# Designing a minibinder against a bacterial polyketide cyclase

The target is a polyketide cyclase from Pseudomonadota, and the binder is a minibinder of 85 residues.

Target sequence: MIAIDAFDPERDLLFERVVQLPRRLIWKAWTEPETLMKWFCPRPWETVSCQIDLWPGGRFATVMRSPEGIEVAGAHSYLVVEPESRLIWTSALTAGFRPHAQPTSDTDFVFTVALTFSDEAGGTRYRAHVMHATPKARQRHEDMGFQEGWSTALDQLVEAMAGQV

Starting binder, the first reference: QKKKSKEDREEEFKKLLKEFRREFKKILKDNPGLSEEEEKELKEKFDEFLKIFKKEFKDDGFKFSHDMVRFMAFFLLRLAKLAKQ

A model of the two together, with the target as the first chain:
């Protein structure tokens, strides 16, 4: 198991929730492109493309489209892929561990996400440990509604997978 | 390929803000049973969030990321859920 830094309350945020889905369905929702596209952004926005190269250094890339047709593309690199238990990626890198060409600032929305899934109470403890470069970046993310955003996205994931329980 | 100018990115950002404002107006229109105080609270939350989003855009050299836009879209969904309760 690859070790990561301990939680730093000055630079990190943590979201945790127990959901009534097995880890395999949560893993499917995060790692199968067609499934991820069903929940990853809220309606009426849609994810119109998704590429998942599921290995360390692999591309995690999506394009989302607004109701008015504005498309916004994002690219991340996976860092750790441990089936059904841990998935880590970062917006600081693109495929092949390549840093993004554009510089980032202290306030840039750049972070590393460590997702972990563990069995709990007949379901899954869903844990998102999100690491930022600076305390200012962390505070900005918290002010934008980190807890509620991750919880709402998880609601959509659970809803999308509910027919497969 | 040709880089987007600061002016092009500012135009895209303005279009995105206009769209978020339209989506918020639709949330209020779809929930006419909200009290004046409930509507005021939702508007204050939305306005505060837009201030943060605008500041992030400016501080990042007039850029916005997929991750930031995705969180904004989920923020609007959260407001829609609150409006229904």
């Amino acid at each position: 198991m690859i070790a990561i830094d301990a939680f730093d309350p000055e630079r990190d945020l943590l979201f945790e929730r127990v959901v009534q889905l097995p880890r395999r369905l949560i893993w499917k929702a995060w790692t199968e492109p067609e499934t991820l596209m069903k929940w990853f952004c809220p309606r009426p926005w849609e994810t119109v493309s998704c590429q998942i190269d599921l290995w360390p250094g692999g591309r995690f890339a999506t394009v989302m489209r607004s109701p008015e047709g504005i498309e916004v593309a994002g690219a991340h690199s996976y860092l750790v892929v441990e089936p059904e238990s841990r998935l880590i990626w970062t917006s600081a890198l693109t495929a092949g561990f390549r840093p993004h060409a554009q510089p980032t600032s202290d306030t840039d929305f750049v972070f590393t996400v460590a997702l972990t899934f563990s069995d709990e109470a007949g379901g899954t403890r869903y844990r998102a440990h999100v690491m930022h470069a600076t305390p200012k970046a962390r505070q900005r993310h918290e002010d934008m509604g980190f807890q509620e955003g991750w919880s709402t996205a998880l609601d959509q994931l659970v809803e999308a997978m509910a027919g497969q329980v | 390929q040709k880089k987007k100018s600061k002016e092009d990115r500012e135009e895209e950002f303005k279009k995105l803000l206009k769209e978020f404002r339209r989506e918020f107006k639709k949330i209020l229109k779809d929930n006419p049973g909200l009290s004046e105080e409930e509507e005021k609270e939702l508007k204050e939350k939305f306005d505060e969030f837009l201030k943060i989003f605008k500041k992030e855009f400016k501080d990042d050299g007039f850029k916005f990321s997929h991750d930031m836009v995705r969180f904004m879209a989920f923020f609007l969904l959260r407001l829609a859920k609150l409006a229904k309760q």

Every structure and every binding outcome described here was computed, not measured.

## Around D108, E68 and E148

Relative to the reference, D60E/A73E made the binder a much poorer binder of the target, by prediction. D60, on helix 2, had hydrogen-bonded to the backbone of the target's D108 despite the like charge there. E60 bonded to the target's T107 and formed a salt bridge with its R140, but still sat near D108. On helix 3, A73 had packed against the target's P42 and W45. E73 kept both contacts and added a hydrogen bond to W45, yet its charge may have suited that largely nonpolar patch badly. The starting design stayed the reference.

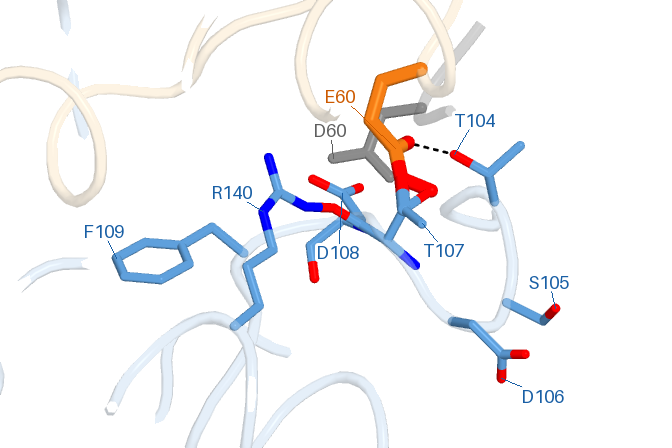
Close-up of D60E, with the old side chain in gray, the new one in orange and target residues including T107, D108 and R140 in blue. Here and below, any dashes link polar atoms that lie close in one sampled model; some don't hold up in repeat predictions, and the text doesn't count them.

E19I/F49N was predicted to render the binder more potent at binding the target than the reference. On helix 1, E19 had hydrogen-bonded to the target's S66 and to the backbone of its E68, whose side chain carries the same charge. I19 gave up both bonds and simply packed against E68, so relief from that repulsion may have helped. On helix 2, F49 had packed on the target's M144; N49 kept that contact and added a hydrogen bond to M144's backbone. Both changes were carried forward.

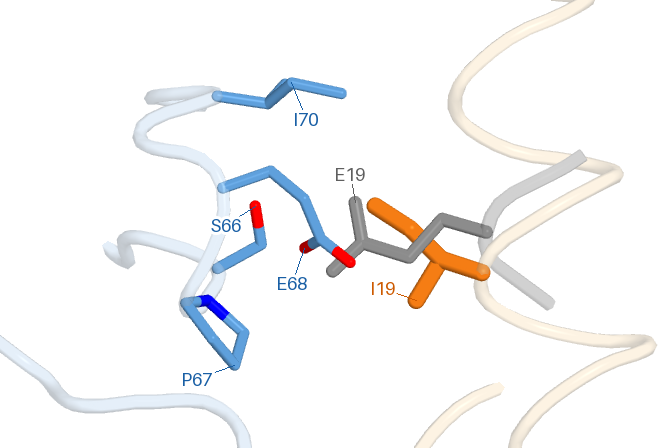
Close-up of E19I beside the target's S66, P67, E68 and I70.

The predicted outcome of D47N/R78F for engagement of the target was an improvement. Residue 47, on helix 2, had no steady contact with the target before or after. R78, on helix 3, had packed on the target's E148, and F78 did the same while also reaching T152. That extra nonpolar contact may have contributed, though it is a modest difference to account for the gain. This mutant became the reference.

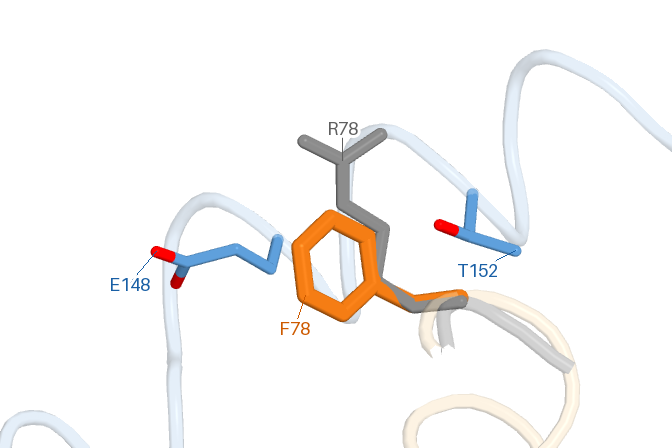
Close-up of R78F beside the target's E148 and T152.

## The M144 loop and the R140 side

Relative to the reference, N49S/F71N made the binder an equivalent binder of the target, as modelled. S49 kept the hydrogen bond to M144's backbone but lost the packing. F71, on helix 3, had been surrounded by the target's F109, H141, M144, G145, F146, G149 and W150, whereas N71 made only slight contact with a few of them. Elsewhere, the binder's K55, F74 and F75 gained contacts with the target's R140, G149 and E148, which may have made up the difference. The reference was unchanged.

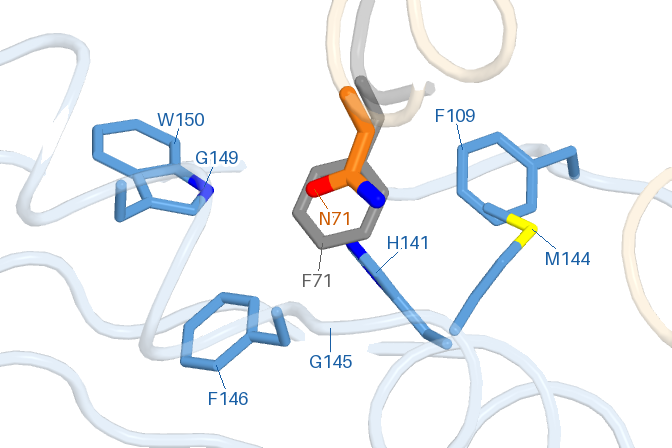
Close-up of F71N among the target's F109, H141, M144, F146 and W150.

R22Q/E56R was predicted to leave the binder about as potent as the reference at binding the target. R22, on helix 1, had formed a salt bridge with the target's E68; Q22 scarcely reached it. E56, on helix 2, had paired with the target's R140. R56 faced that arginine with a like charge, but packed on D108 and hydrogen-bonded to T107's backbone. Those new contacts with the target may have offset the lost pairings. Neither change was kept.

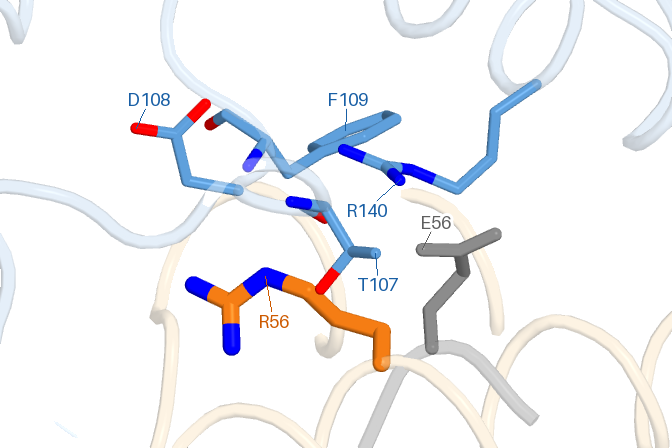
Close-up of E56R beside the target's T107, D108, F109 and R140.

The predicted outcome of R70L/F71S for engagement of the target was a loss. R70, on helix 3, had hydrogen-bonded to the backbone of the target's F40 and packed on F40 and M64. L70 lost the bond but kept the packing and added C41. S71 retained only F109 from the broad set of contacts F71 had made. That shrinkage cannot be the whole explanation, since N71 had also given up most of them in a mutant that held level. The reference stayed in place.

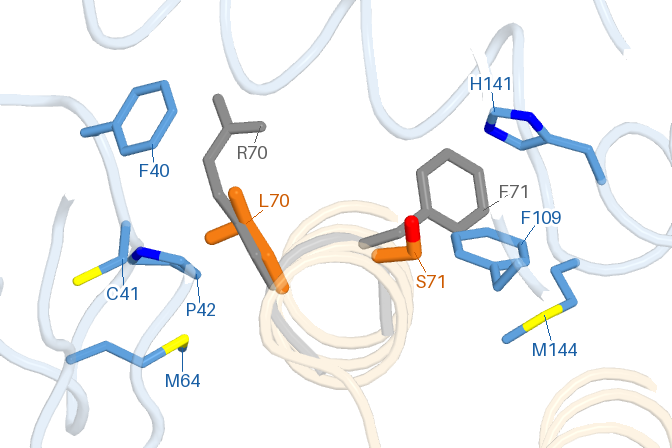
Close-up of R70L and F71S, with the target's F40, C41, M64, F109 and H141 among the residues drawn.

## From the D108 loop to the F40 and P42 surface

Relative to the reference, K55L/D60N/R70L/F74L made the binder a better binder of the target, by prediction. On helix 2, L55 packed on the target's R140, which K55 had not steadily touched. D60 had sat near D108 with a like charge; N60 hydrogen-bonded to S105 and to T107's backbone. On helix 3, L70 again exchanged the bond to F40's backbone for packing on F40, C41 and M64. F74 had spread over F40, C41, P42, T152, A153 and Q156, while the smaller L74 settled on P42, G149 and A153. Removing the negative charge at 60 is a plausible contributor, but the four changes were not separated. All four were carried forward.

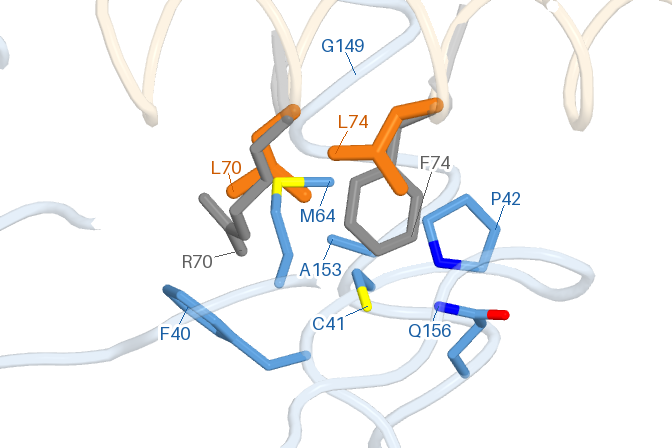
Close-up of R70L and F74L beside the target's F40, C41, P42, M64, G149 and A153.

I52F/D59E/H66L/D67N was predicted to render the binder less potent at binding the target than the reference. On helix 2, F52 kept the target's D143 but exchanged M144 for R140, and E59 preserved D59's salt bridge with R140. On helix 3, L66 packed on the same strand residues as H66 but lost its hydrogen bond to T62. N67 still packed on F109 and F111 but lost D67's bond to H76. The two missing hydrogen bonds may have mattered. The reference did not change.

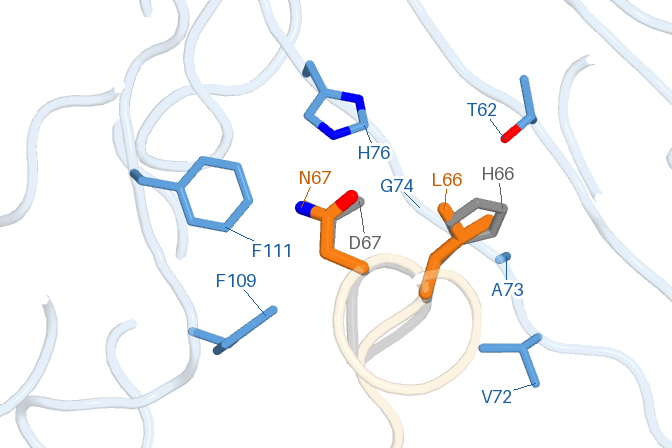
Close-up of H66L and D67N beside the target's T62, V72, G74, H76, F109 and F111.

The predicted outcome of I52V/L70I/L74M/F78Y for engagement of the target was a loss. V52 still packed on the target's D143 and M144, and Y78 still packed on E148. I70 kept F40 and M64 but lost C41, while M74 kept its earlier contacts and added T152. Away from the changes, the binder's F20 lost W45 and its K81 gained a salt bridge with E159. These small shifts do not clearly explain the result. The reference was retained.

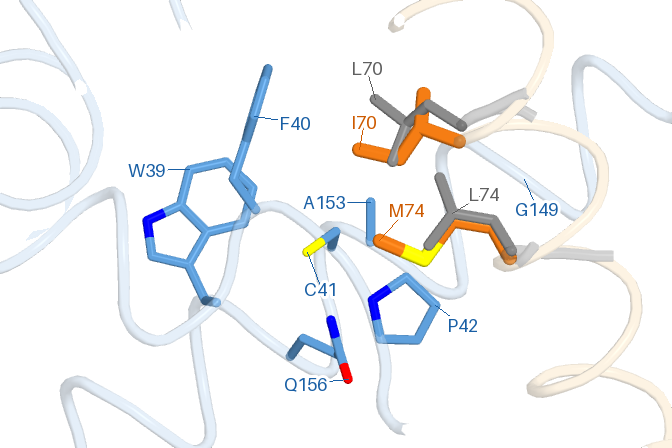
Close-up of L70I and L74M beside the target's F40, C41, P42, G149 and A153.

## Helix 2 opposite R140, helix 3 opposite H141 and W150

Relative to the reference, E56G/K63E/F71Y/L77N made the binder a poorer binder of the target, as modelled. E56 had paired with the target's R140, packed on F109 and M144, and hydrogen-bonded to F109's backbone. G56 only grazed R140, and having no side chain to replace those contacts may have hurt. Residue 63, in a loop, touched nothing steadily in either form. Y71 formed hydrogen bonds to H141 and W150 but lost F146 and G149. On helix 3, N77 kept L77's packing on P42 and T152 and bonded to Q156. The changes were dropped.

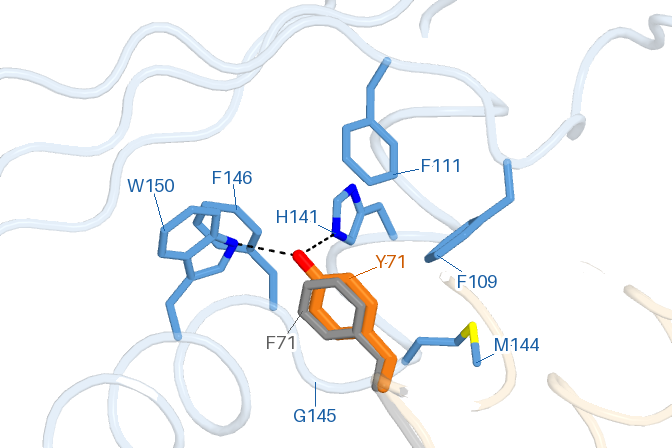
Close-up of F71Y beside the target's F109, H141, F146 and W150.

E56T/F71N was predicted to render the binder equally potent at binding the target, relative to the reference. T56 replaced the salt bridge with a hydrogen bond to the target's R140 and still packed on R140 and M144, though it lost F109. N71 gave up F71's aromatic contacts for a hydrogen bond to M144's backbone. These polar contacts may have compensated for what was lost. The reference remained as it was.

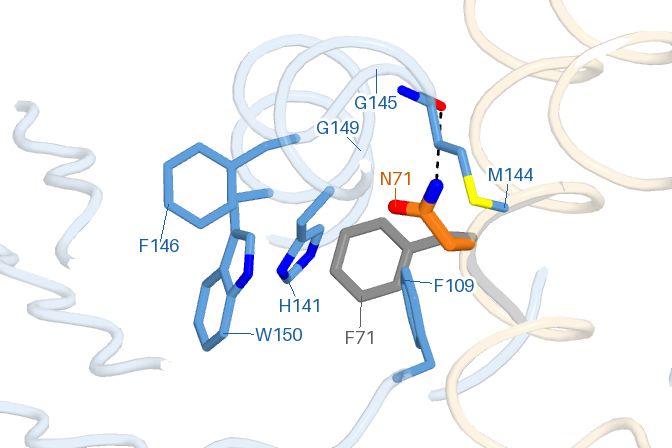
Close-up of F71N, with the target's F109, H141, M144, F146 and W150 among the residues drawn.

## The W45 patch, the T62 to H76 strands and the helix 2 edge

The predicted outcome of E23L/F64M/H66K/V69W for engagement of the target was a loss. On helix 1, L23 kept the target's P44 and added W45. M64, in the binder's loop, lost F64's contact with V72. K66 kept the hydrogen bond to T62 and most of H66's packing. On helix 3, W69 held on to the target's M64 and V72 but lost W45, perhaps because tryptophan is too bulky for valine's place. None of the four was adopted.

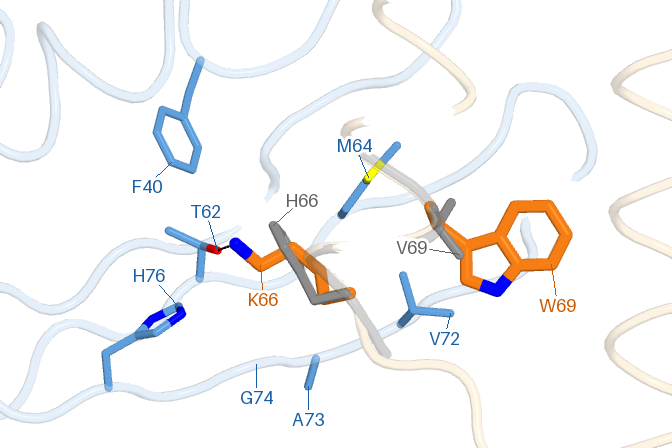
Close-up of H66K and V69W beside the target's T62, M64, V72, A73 and G74.

Relative to the reference, D59A/L77N made the binder a poorer binder of the target, by prediction. D59 had formed a salt bridge with the target's R140; A59 had no charge to offer and only brushed T107, a loss that may have counted. N77 again kept P42 and T152 and bonded to Q156. The binder's L55 also lost R140. The reference held.

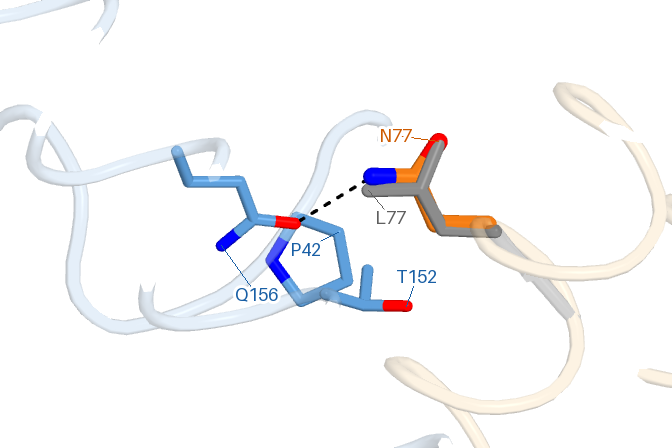
Close-up of L77N beside the target's P42, T152 and Q156.

I19K/N60Y/K63W/H66Y was predicted to render the binder far less potent at binding the target than the reference. K19 formed a salt bridge with the target's E68 and also packed on W45 and S66. Y66 kept the bond to T62 and added F40, and W63 touched nothing steadily. Y60, however, lost N60's hydrogen bonds to S105 and T107's backbone, leaving only light contacts nearby. The larger aromatic ring may have fitted poorly there. The reference was kept.

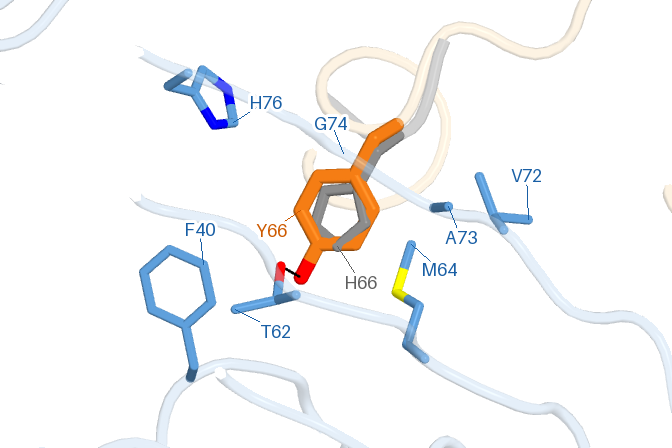
Close-up of H66Y beside the target's F40, T62, M64, V72 and G74.

The predicted outcome of D59Y/A73K for engagement of the target was a large loss. Y59 packed on the target's T107 but gave up the salt bridge with R140. K73 packed on P42 and W45, placing a charge on the same patch that E73 had faced, which may again have been unfavorable. The binder's F20, E23 and L55 lost W45, P44 and R140 respectively. Neither change was kept.

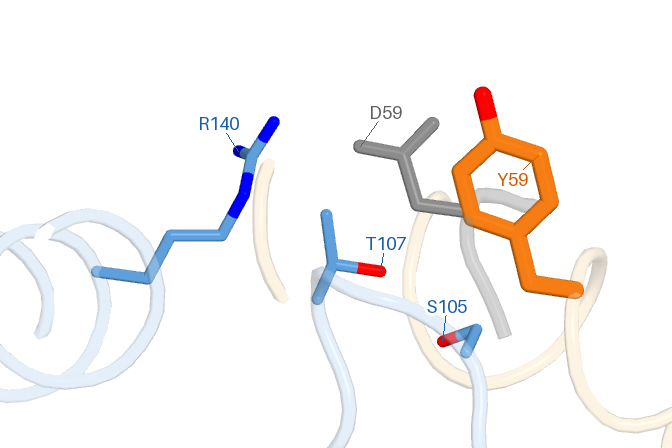
Close-up of D59Y beside the target's S105, T107 and R140.

Relative to the reference, I19L/D59S/H66T/D67E made the binder a poorer binder of the target, as modelled. L19 moved from the target's E68 to W45 and P67. S59 packed on T107 without the salt bridge to R140. E67 kept D67's hydrogen bond to H76 and its packing on F109 and F111. T66 bonded to the backbone of the target's A73 and G74, but packed only on M64; its smaller side chain may have covered too little of the strands. The reference stood.

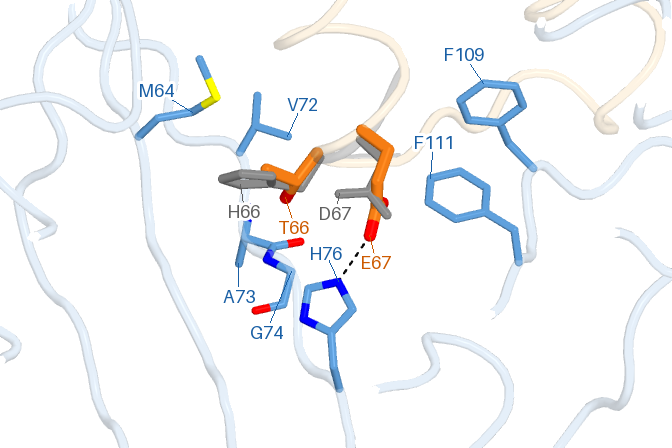
Close-up of H66T and D67E beside the target's M64, V72, A73, G74, H76 and F109.

## The best design

The best design was the K55L/D60N/R70L/F74L mutant, which also carries E19I, F49N, D47N and R78F. It is predicted to bind far better than the starting design.

Best binder sequence: QKKKSKEDREEEFKKLLKIFRREFKKILKDNPGLSEEEEKELKEKFNENLKIFKLEFKDNGFKFSHDMVLFMALFLLFLAKLAKQ

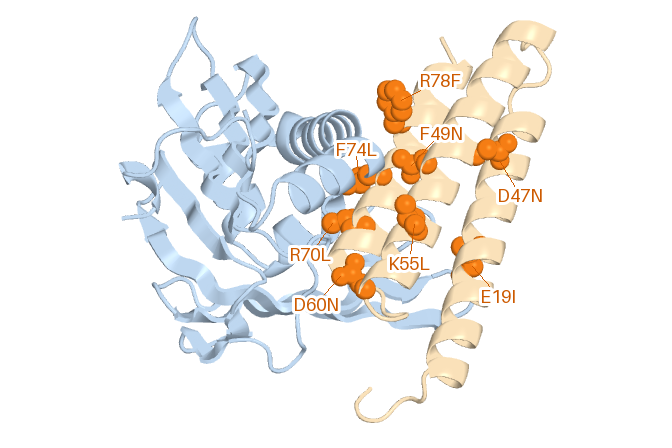
The whole final complex, with the target in pale blue, the binder in pale orange and the side chains that differ from the start as orange spheres.

## What this target wants from a binder

The predictions favor a largely nonpolar helix 3, with L70 over the target's F40, C41 and M64, and L74 and L77 around P42. A73 should stay small and uncharged: both mutants with a charge there fell far behind, though each carried another change.

Polar side chains belong at the edges. The predictions favor H66 and D67 bonding to the target's T62 and H76, and D59 pairing with R140. Every replacement tried at these three positions came in a losing mutant, always with other changes. At 60, asparagine suits the loop around S105 and T107 better than a negative charge beside D108 or a bulky tyrosine, as far as grouped changes can show. At 19, isoleucine beside E68 appeared in a winning pair, while lysine and leucine appeared in losing groups.

Some positions look more forgiving. Position 56 held level with arginine or threonine, but not in the mutant with glycine. Position 71 held level twice with asparagine, so its broad aromatic contacts may matter less than they appear to. What to avoid, on these predictions, is charge against P42 and W45, negative charge near D108, and giving up the partners of R140, T62 and H76 without replacing them.